An exposed β-strand flanked by helices poses a mixed chemical problem. Its backbone polar groups need hydrogen-bond partners if water is displaced, while the nonpolar side chains around it need a surface of matching shape. Here a nanobody meets such a site on a putative pre-16S rRNA nuclease from Chloroflexota. Every structure and every effect on binding described below is a computational prediction, not a measurement.

Target sequence: MEAIVKYLGLDIGDKRVGVACGDAEVRIATPLQVIARGTIEQDARALAQIAREYDAAHLIVGLPRNMDGTQGAQANAVIAYAQNIARALDLPLTLWDERLTTVEATRRTHETGARGKKSRRNLDAIAAAVILQDFLDSQLGQATEDTGDTEGVGKDEAFFAS

Starting nanobody: QVQLQESGGGLVQAGGSLRLSCAASGRTGSLNTIGWFRQAPGKEREFVTAINLIVDSTNYADSVKGRFTISRDNAKNTAYLQMNSLKPEDTAVYYCAGSDIFLALRSKDFDYWGQGTQVTVSS

In silico complex, binder last:
């Protein structure tokens, strides 16, 4: 039985990290929690515990590019932080372009309906889930090329998430 | 889903040059790394070079440093391998490979593979 790849999705902000999980079989990203940033060592310990609990084997981290597609100071800081976390956890890392409009639109929609600070903290975990879900969807749409044994049909159509 | 198609292979004299192309199509937004591997007859597939699409850093196998250059053209969604000062030992099938992993270098780190293009360097 082949191991199913399990993921943690991260939305790395200045003060908080949103965390989501998902896997390559079900392909549904679920918001988990938000951690408050401390030192890199404190953050790595918190994230390692979460990764162990969910048996995660791969980190998916949103990359906040500028609207014109270039990388600014925020993107560079995210890259550096993500590399340090991935090294500390000894996990492979993928940086995923957030398409700021999609994640930002999700945050704005929930903020206009949000009721209090607890709801705003949940927004970071939801943003992480959006990032991870976009990544999982990118892996699913190869019905004609990556099917292996099945003609023109994906291996597990019953788990088509979107 | 990512599809990769190589082109530009052929027969060339030792000391000559070739430029390989790798056109990427499909949902390429997940790609963090594009690389080239090669497999000579009777040998295992080996790493040649890779470029990180996020930070534009490059890695080269020692056997090709100074002779080969990887580059990309984002507008065309294409990566290139410029091969100069070719030697008979460079003869192989060259594969373009793509990975979602930020620091992909090993064959197992790559999820997407092209069909390969033959490069033959004659003495």
């Amino acid at each position: 039985m082949e191991a199913i790849v399990k993921y943690l999705g991260l939305d790395i902000g200045d003060k908080r990290v949103g965390v989501a999980c998902g896997d390559a079989e079900v392909r549904i990203a679920t918001p988990l929690q938000v951690i408050a940033r401390g030192t890199i060592e404190q953050d790595a310990r918190a994230l390692a515990q979460i990764a162990r609990e969910y048996d995660a084997a791969h980190l998916i981290v949103g990359l906040p590019r500028n609207m014109d597609g270039t990388q600014g100071a925020q993107a560079n800081a995210v890259i550096a932080y993500a590399q340090n976390i991935a090294r500390a956890l000894d996990l492979p890392l993928t940086l995923w372009d957030e398409r700021l409009t999609t994640v930002e639109a999700t945050r704005r929609t929930h903020e206009t309906g949000a009721r209090g600070k607890k709801s705003r903290r949940n927004l970071d975990a939801i943003a992480a889930a959006v990032i991870l879900q976009d990544f999982l969807d990118s892996q699913l749409g190869q019905a004609t090329e990556d099917t292996g044994d099945t003609e023109g049909v994906g291996k597990d159509e019953a788990f088509f998430a979107s | 889903q990512v599809q990769l198609q190589e082109s530009g292979g052929g027969l060339v004299q030792a000391g000559g040059s070739l430029r390989l192309s790798c056109a990427a199509s499909g949902r390429t937004g997940s790609l963090n790394t594009i690389g080239w591997f090669r497999q000579a007859p009777g040998k295992e597939r080996e790493f040649v070079t890779a470029i990180n699409l996020i930070v534009d850093s490059t890695n080269y196998a020692d056997s090709v440093k100074g002779r080969f250059t990887i580059s990309r053209d984002n507008a065309k969604n294409t990566a290139y391998l410029q091969m100069n000062s070719l030697k008979p030992e460079d003869t192989a099938v060259y594969y373009c490979a793509g990975s979602d992993i930020f620091l992909a270098l090993r064959s197992k780190d790559f999820d997407y593979w092209g069909q390969g293009t033959q490069v033959t360097v004659s003495s």

Residues are numbered sequentially along each chain, not by an antibody scheme. Each trial mutates the best design so far, called the parent, and is judged against it.

Trial 1 makes Ile54Leu in the binder's CDR2, where the isoleucine rests against target Ile79 and Leu95. The variant is predicted to lose affinity, and the parent stays. No reliable bound structure emerges, so contacts cannot explain the loss. Because the two residues are isomers, shape is a likelier cause than hydrophobicity.

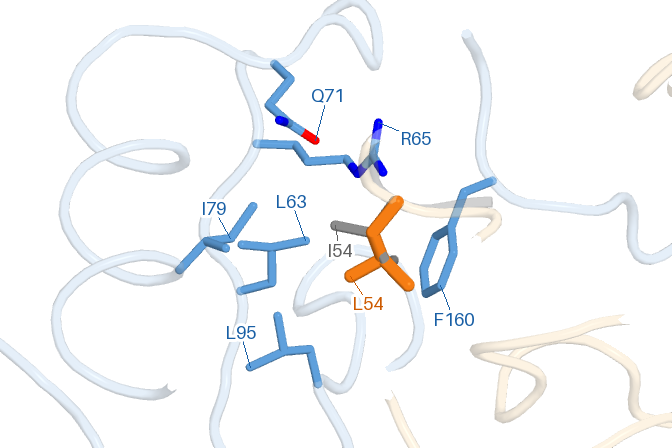
Ile54Leu, with the old side chain in gray, the new one in orange, and target residues including Ile79 and Leu95 in blue. Throughout, dashed lines are the polar contacts of just the one model drawn; the text follows the consensus of the predictions, so the two can differ.

Trial 2 makes Asn32Ile in CDR1. The asparagine lies against target Thr94 and hydrogen-bonds to the backbone of target Leu95. The modelled interface is plausibly far less stable, and the mutation is dropped. The variant cannot be placed with confidence, but an isoleucine side chain has no way to make that hydrogen bond, which may be part of the cost.

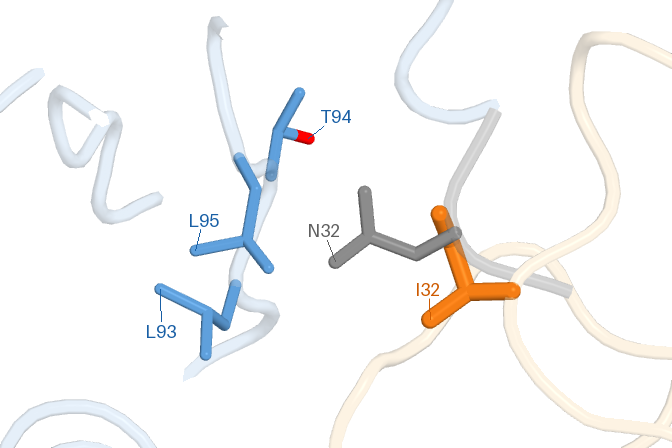
Asn32Ile beside target Leu93, Thr94 and Leu95.

Trial 3 replaces the same strand-contacting asparagine through Asn32Gln. With this mutation in place, the binder is predicted to underperform the parent, which is retained. Again the bound geometry is uncertain. Glutamine keeps the amide but adds a methylene, suggesting that reach matters here as well as polarity.

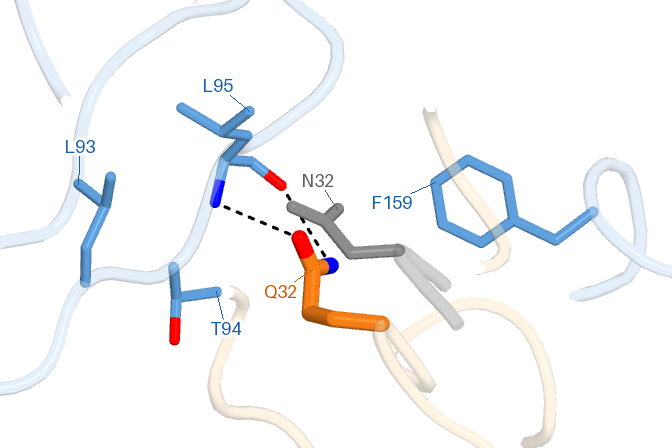
Asn32Gln with target Leu93, Thr94, Leu95 and Phe159.

Trial 4 makes Ile54Tyr, returning to the binder residue that touches target Ile79 and Leu95. Predicted binding is higher, and the variant becomes the parent. The tyrosine lies against target Leu63, Arg65 and Leu95, and its backbone hydrogen-bonds to target Gln71. The gain could come from the broad ring, the new backbone bond, or both.

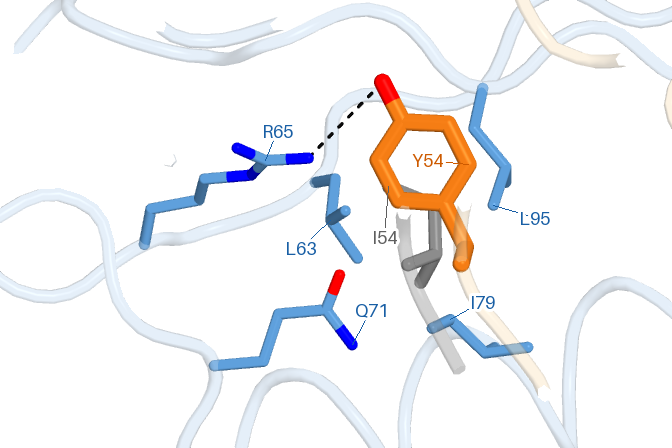
Ile54Tyr among target Leu63, Arg65, Gln71, Ile79 and Leu95.

Trial 5 combines Ile34Met/Asp100Leu. Binder Ile34, in CDR1, has no persistent target contact, while Asp100, in CDR3, hydrogen-bonds to target Gln139 and, through its backbone, to target Thr94. The pair is predicted to benefit binding and is carried forward.

Met34 makes no persistent contact either, and the new leucine keeps only the backbone bond. The binder shifts, so that its Tyr112 hydrogen-bonds to target Gln142 and its Ser30 leaves target Phe135. Removing a charge near target Trp96 and Phe135 may make it cheaper to displace water, but neither mutation can be credited alone.

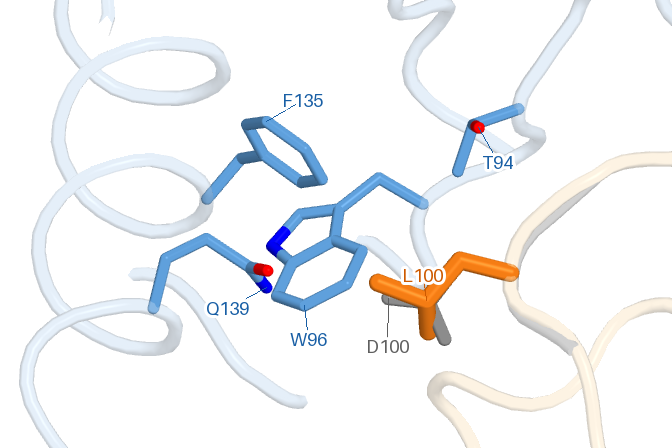
Asp100Leu near target Thr94, Trp96, Phe135 and Gln139, with the old binder overlaid on the new pose.

Trial 6 makes Leu103Asn at a CDR3 position with no lasting target contact. The binder is expected to show a gain in affinity, and this variant becomes the parent. The asparagine only grazes target Gln83, the binder shifts again, and its Tyr112 stops packing against target Gln142. These contacts do not explain the gain, although a polar residue may suit a position at the rim of the interface.

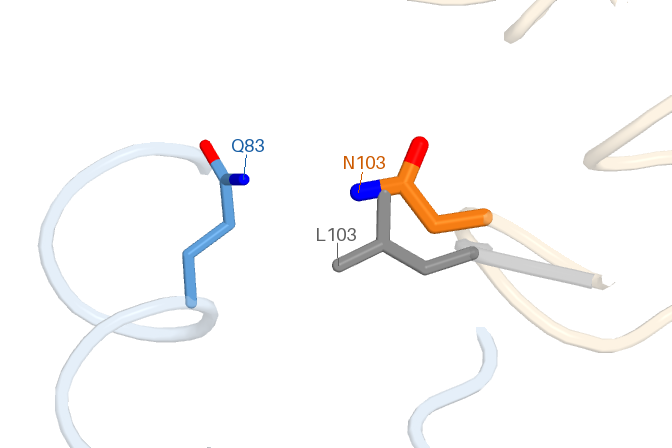
Leu103Asn beside target Gln83, with the old binder overlaid on the new pose.

Trial 7 introduces Arg27Pro/Leu31Ile/Tyr54Trp/Asn103Gln. In CDR1, Arg27 brushes target Ser138 and Glu157, and Leu31 has no regular partner. Binder Tyr54 now contacts target Leu63, Ile79 and Leu95 and keeps its bond to Gln71, while binder Asn103 grazes target Gln83. The variant loses predicted affinity and is set aside.

The tryptophan keeps the backbone bond and spreads over target Leu63, Arg65, Leu95, Trp96 and Asp97, leaving Ile79. Binder Ile31 meets target Phe159, while Pro27 and Gln103 make only glancing contacts. As the binder shifts, its Val55 and Leu100 also gain packing. Added contacts evidently do not guarantee a better design, and the loss cannot be assigned to any one mutation.

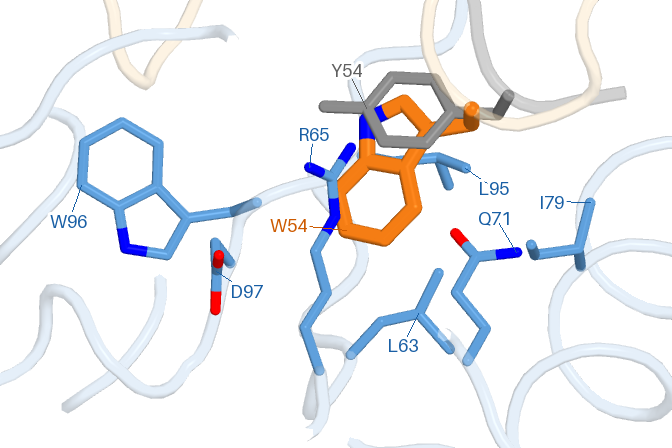
Tyr54Trp among target Leu63, Arg65, Gln71, Ile79, Leu95, Trp96 and Asp97.

Trial 8 makes the reversion Tyr54Ile, removing the ring that lies on target Leu63, Ile79 and Leu95. The modelled interface is plausibly about as stable as before, and the parent keeps its tyrosine. Isoleucine reaches the same residues and makes the same backbone bond to target Gln71, a bond it lacked in the starting design. The ring's earlier advantage therefore seems to depend on the surrounding sequence and on how the binder sits.

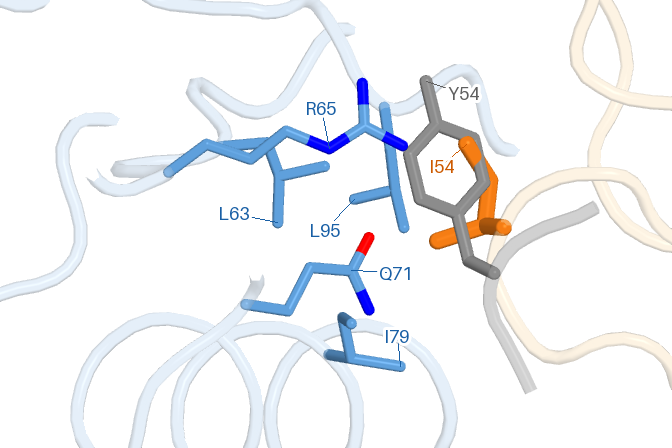
Tyr54Ile with target Leu63, Arg65, Gln71, Ile79 and Leu95.

Trial 9 combines Gly29Leu/Ser30Gln/Tyr54Ile/Ser57Thr. In CDR1, Gly29 skims target Glu157, Ala158 and Phe159, and Ser30 touches target Trp96. In CDR2, Tyr54 has the contacts just described and Ser57 has no lasting ones. With these mutations in place, the binder is predicted to outbind the parent and replaces it.

Binder Leu29 now meets the target's own Leu100, in a helix. Gln30 and Ile54 preserve their predecessors' contacts, and Thr57 finds no steady partner. The binder moves, its Tyr112 regaining packing against target Gln142 and its Asn32 losing packing against target Leu95. The new leucine pairing is a plausible source of the gain, though it is not tested alone.

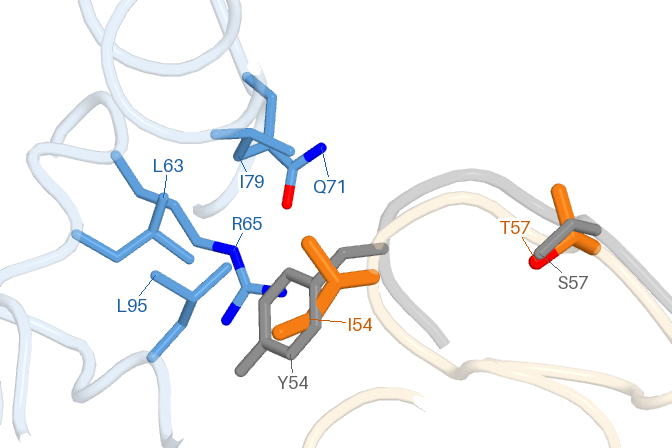
Tyr54Ile and Ser57Thr with target Leu63, Arg65, Gln71, Ile79 and Leu95.

Trial 10 makes Ile54Ala/Leu100Ile. Binder Ile54 covers target Leu63, Ile79 and Leu95, and the backbones of the two mutated residues bond to target Gln71 and Thr94, respectively. Computed binding is roughly steady, and the parent is unchanged.

Alanine gives up the packing, but both backbone bonds survive and binder Ile100 reaches target Phe135. Elsewhere, binder Asn32 gains packing against target Leu95, and binder Ile101 leaves target Pro92. Gains may offset losses, or the side chain at position 54 may matter little in this setting.

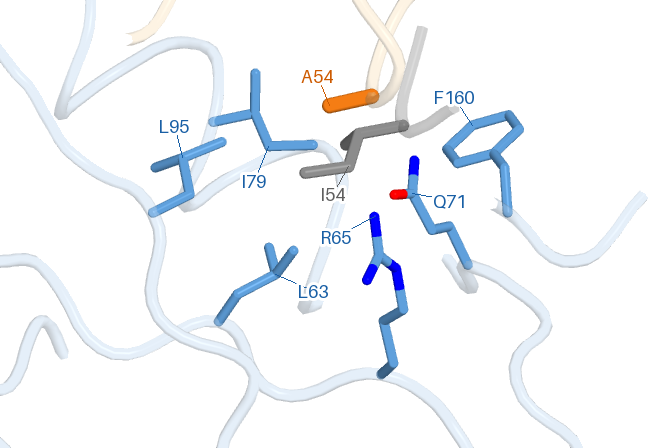
Ile54Ala with target residues including Leu63, Gln71, Ile79 and Leu95.

Trial 11 changes two CDR3 aromatics through Phe102Val/Tyr112Thr. Phe102 nestles among target Ile79, Gln83, Leu93 and Leu95 and pairs backbone to backbone with Leu93. Tyr112 both touches and hydrogen-bonds to target Gln142. The mutations are predicted to be detrimental to binding and are not kept.

Valine holds the strand contacts but no longer reaches target Ile79 and Gln83 on the helix, and threonine has no lasting partner. In the shifted complex, binder Leu29 leaves target Leu100, although binder Leu100 and Asn103 gain contacts. The smaller side chains probably cannot span the site as the rings do, but their separate costs are unknown.

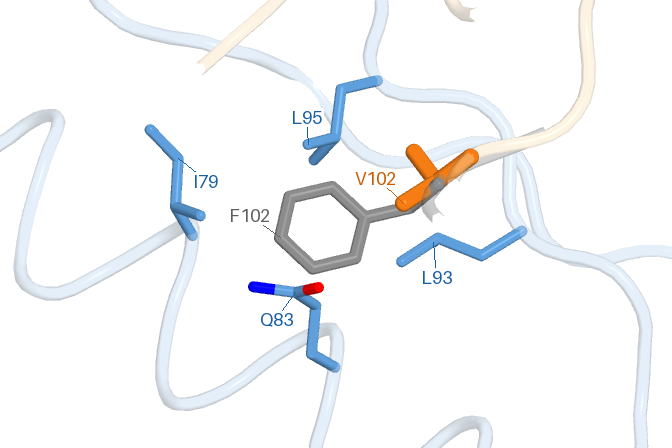
Phe102Val among target Ile79, Gln83, Leu93 and Leu95.

Trial 12 makes Leu100Lys in the binder, where the leucine's only steady contact is its backbone bond to target Thr94. The variant is expected to show a loss in affinity, so leucine stays. Lysine retains that bond and even adds one to target Ser138. A likely explanation is that the extra bond does not repay the cost of bringing a charge near target Trp96 and Phe135, which would also fit the earlier replacement of aspartate.

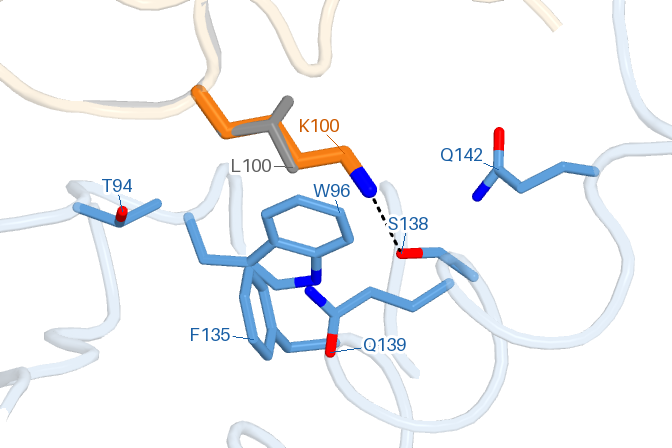
Leu100Lys near target Thr94, Trp96, Phe135 and Ser138, with the old binder overlaid on the new pose.

Trial 13 makes Asn32Leu, at the binder residue that still lies on target Thr94 and bonds to the backbone of Leu95. The variant is predicted to lose a great deal of affinity and is discarded. There is no dependable complex to inspect. Leucine resembles asparagine in size and branching, so the missing amide is the likely cause.

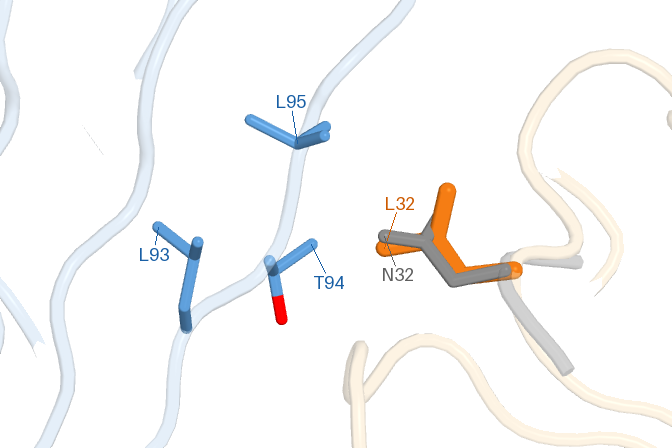
Asn32Leu alongside target Leu93, Thr94 and Leu95.

Trial 14 makes the reversion Met34Ile, at a CDR1 residue without a steady target contact. The computed interface is plausibly about as stable as the parent's, and methionine remains. Isoleucine just brushes target Phe160, and binder Asn32 gains packing against target Leu95. This indifference suggests that Asp100Leu is the more important mutation in trial 5, although the background has changed since then.

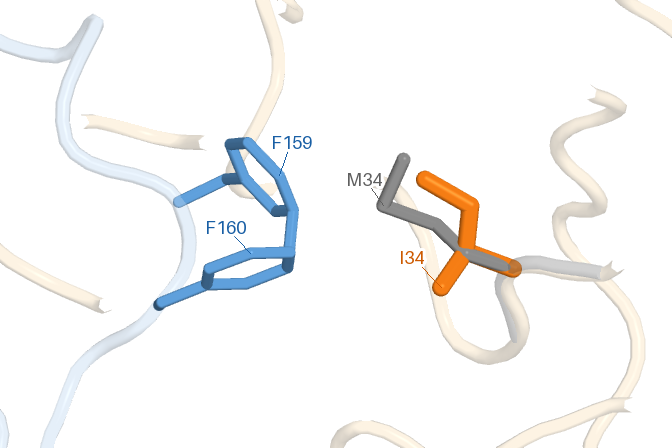
Met34Ile near target Phe159 and Phe160, with the old binder overlaid on the new pose.

Trial 15 introduces Asn32Leu/Phe102Leu/Asp111Asn/Tyr112Arg. Binder Asn32 and Phe102 hold the target strand from Leu93 to Leu95, with the ring also reaching Ile79 and Gln83. Further along CDR3, Asp111 has no regular partner and Tyr112 engages target Gln142. With these mutations, the binder is predicted to fall far short of the parent, which stands. No trustworthy placement is found. Asn32Leu causes a large predicted loss by itself, so the result says little about the other three mutations.

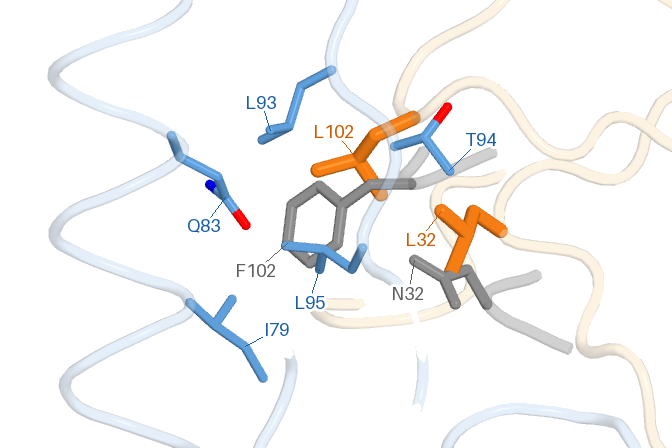
Phe102Leu and Asn32Leu with target Ile79, Gln83, Leu93, Thr94 and Leu95.

Trial 16 makes Leu100Arg/Phe102Pro. These CDR3 residues bond through their backbones to target Thr94 and Leu93, respectively, and the phenylalanine ring bridges strand and helix. Predicted binding is much lower, and neither mutation is kept. With no reliable complex, the explanation rests on general chemistry. Proline removes the aromatic ring and the backbone NH used in strand pairing, while arginine puts a charge where lysine is already disfavored. Either or both could contribute.

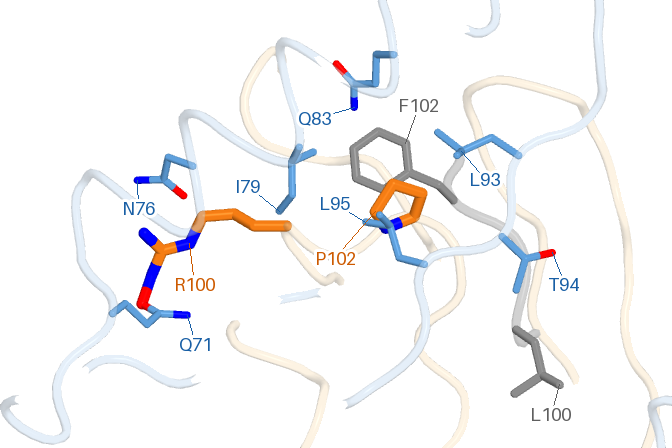
Phe102Pro and Leu100Arg with target residues including Ile79, Gln83, Leu93, Thr94 and Leu95.

Trial 17 repeats Asn32Gln on the current parent, whose asparagine contacts target Thr94 and the Leu95 backbone. The binder is expected to show a large loss in affinity, and asparagine is retained.

This time the contacts can be read. Glutamine still bonds to the target Leu95 backbone and lies against Thr94 and Leu95. Binder Asn103 gains bonds to the backbone of target Leu91 and Leu93, but binder Ile54 comes away from target Leu63 and Ile79. The longer amide may keep its hydrogen bond only by disturbing the neighboring fit.

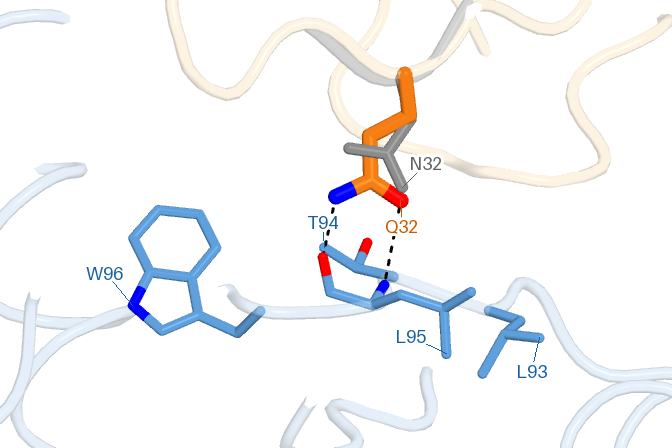
Asn32Gln beside target Leu93, Thr94, Leu95 and Trp96, with the old binder overlaid on the new pose.

Trial 18 combines Leu29Glu/Gln30Leu/Ile101Pro/Phe102Lys. The first three binder residues touch target Leu100, Trp96 and Pro92, respectively, and Phe102 sits among target Ile79, Gln83, Leu93 and Leu95. The variant suffers a large predicted loss of affinity and is not adopted. Its position on the target is unresolved. Charges facing nonpolar surfaces and a proline in the strand-pairing segment are all plausible causes, and this trial cannot separate them.

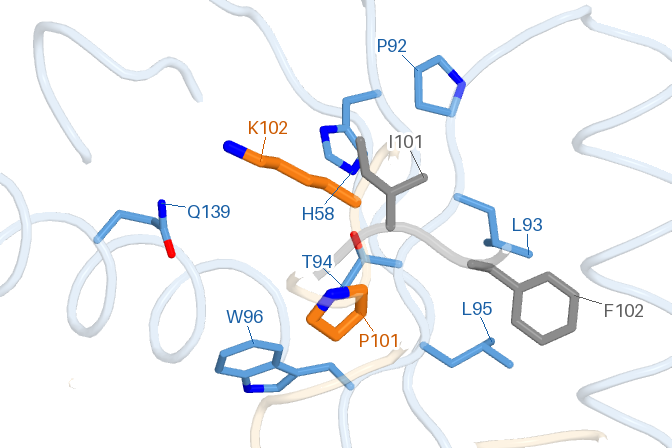
Phe102Lys and Ile101Pro near target Pro92 through Trp96, with the variant overlaid on the earlier design's pose.

The best design overall comes from trial 9. It carries Gly29Leu/Ser30Gln/Ile34Met/Ser57Thr/Asp100Leu/Leu103Asn, with position 54 back at its original isoleucine. It is predicted to bind far better than the starting nanobody, and its interface is modelled with confidence.

Final sequence: QVQLQESGGGLVQAGGSLRLSCAASGRTLQLNTMGWFRQAPGKEREFVTAINLIVDTTNYADSVKGRFTISRDNAKNTAYLQMNSLKPEDTAVYYCAGSLIFNALRSKDFDYWGQGTQVTVSS

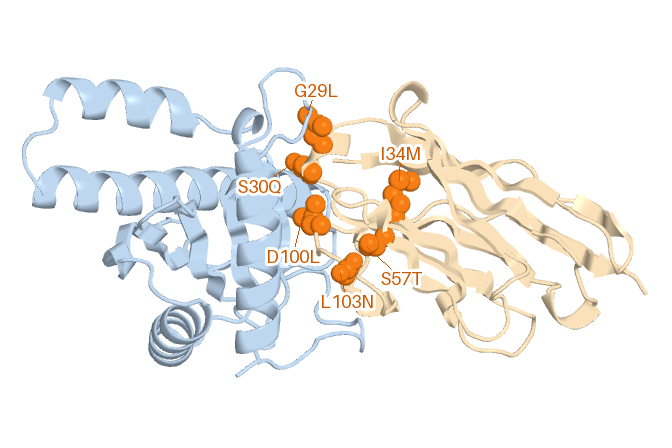
The whole final complex, with the target in pale blue, the binder in pale orange, and side chains that differ from the start as orange spheres.

The predictions favor a binder that hydrogen-bonds along the target strand from Leu93 to Leu95 and covers the nonpolar surface beside it. The clearest preference is for the short amide of asparagine at binder position 32, where isoleucine, leucine and glutamine all fare worse. In CDR3, the favored arrangement has backbone bonds from positions 100 and 102, an uncharged aliphatic residue at 100, and a phenylalanine at 102 that reaches target Ile79 and Gln83. Binder Tyr112 adds contact with target Gln142, though neither aromatic is tested alone.

Around this core, the predictions prefer asparagine to leucine at binder position 103, and they are consistent with a benefit from binder Leu29 meeting target Leu100. Binder position 54 accepts isoleucine or tyrosine once its backbone reaches target Gln71, and position 34 accepts methionine or isoleucine. The changes to avoid are lengthening or removing the amide at 32, placing a charge at 100, shrinking both CDR3 aromatics together and, on the weaker evidence of combined mutations, putting proline or a charge into the segment that pairs with the target strand.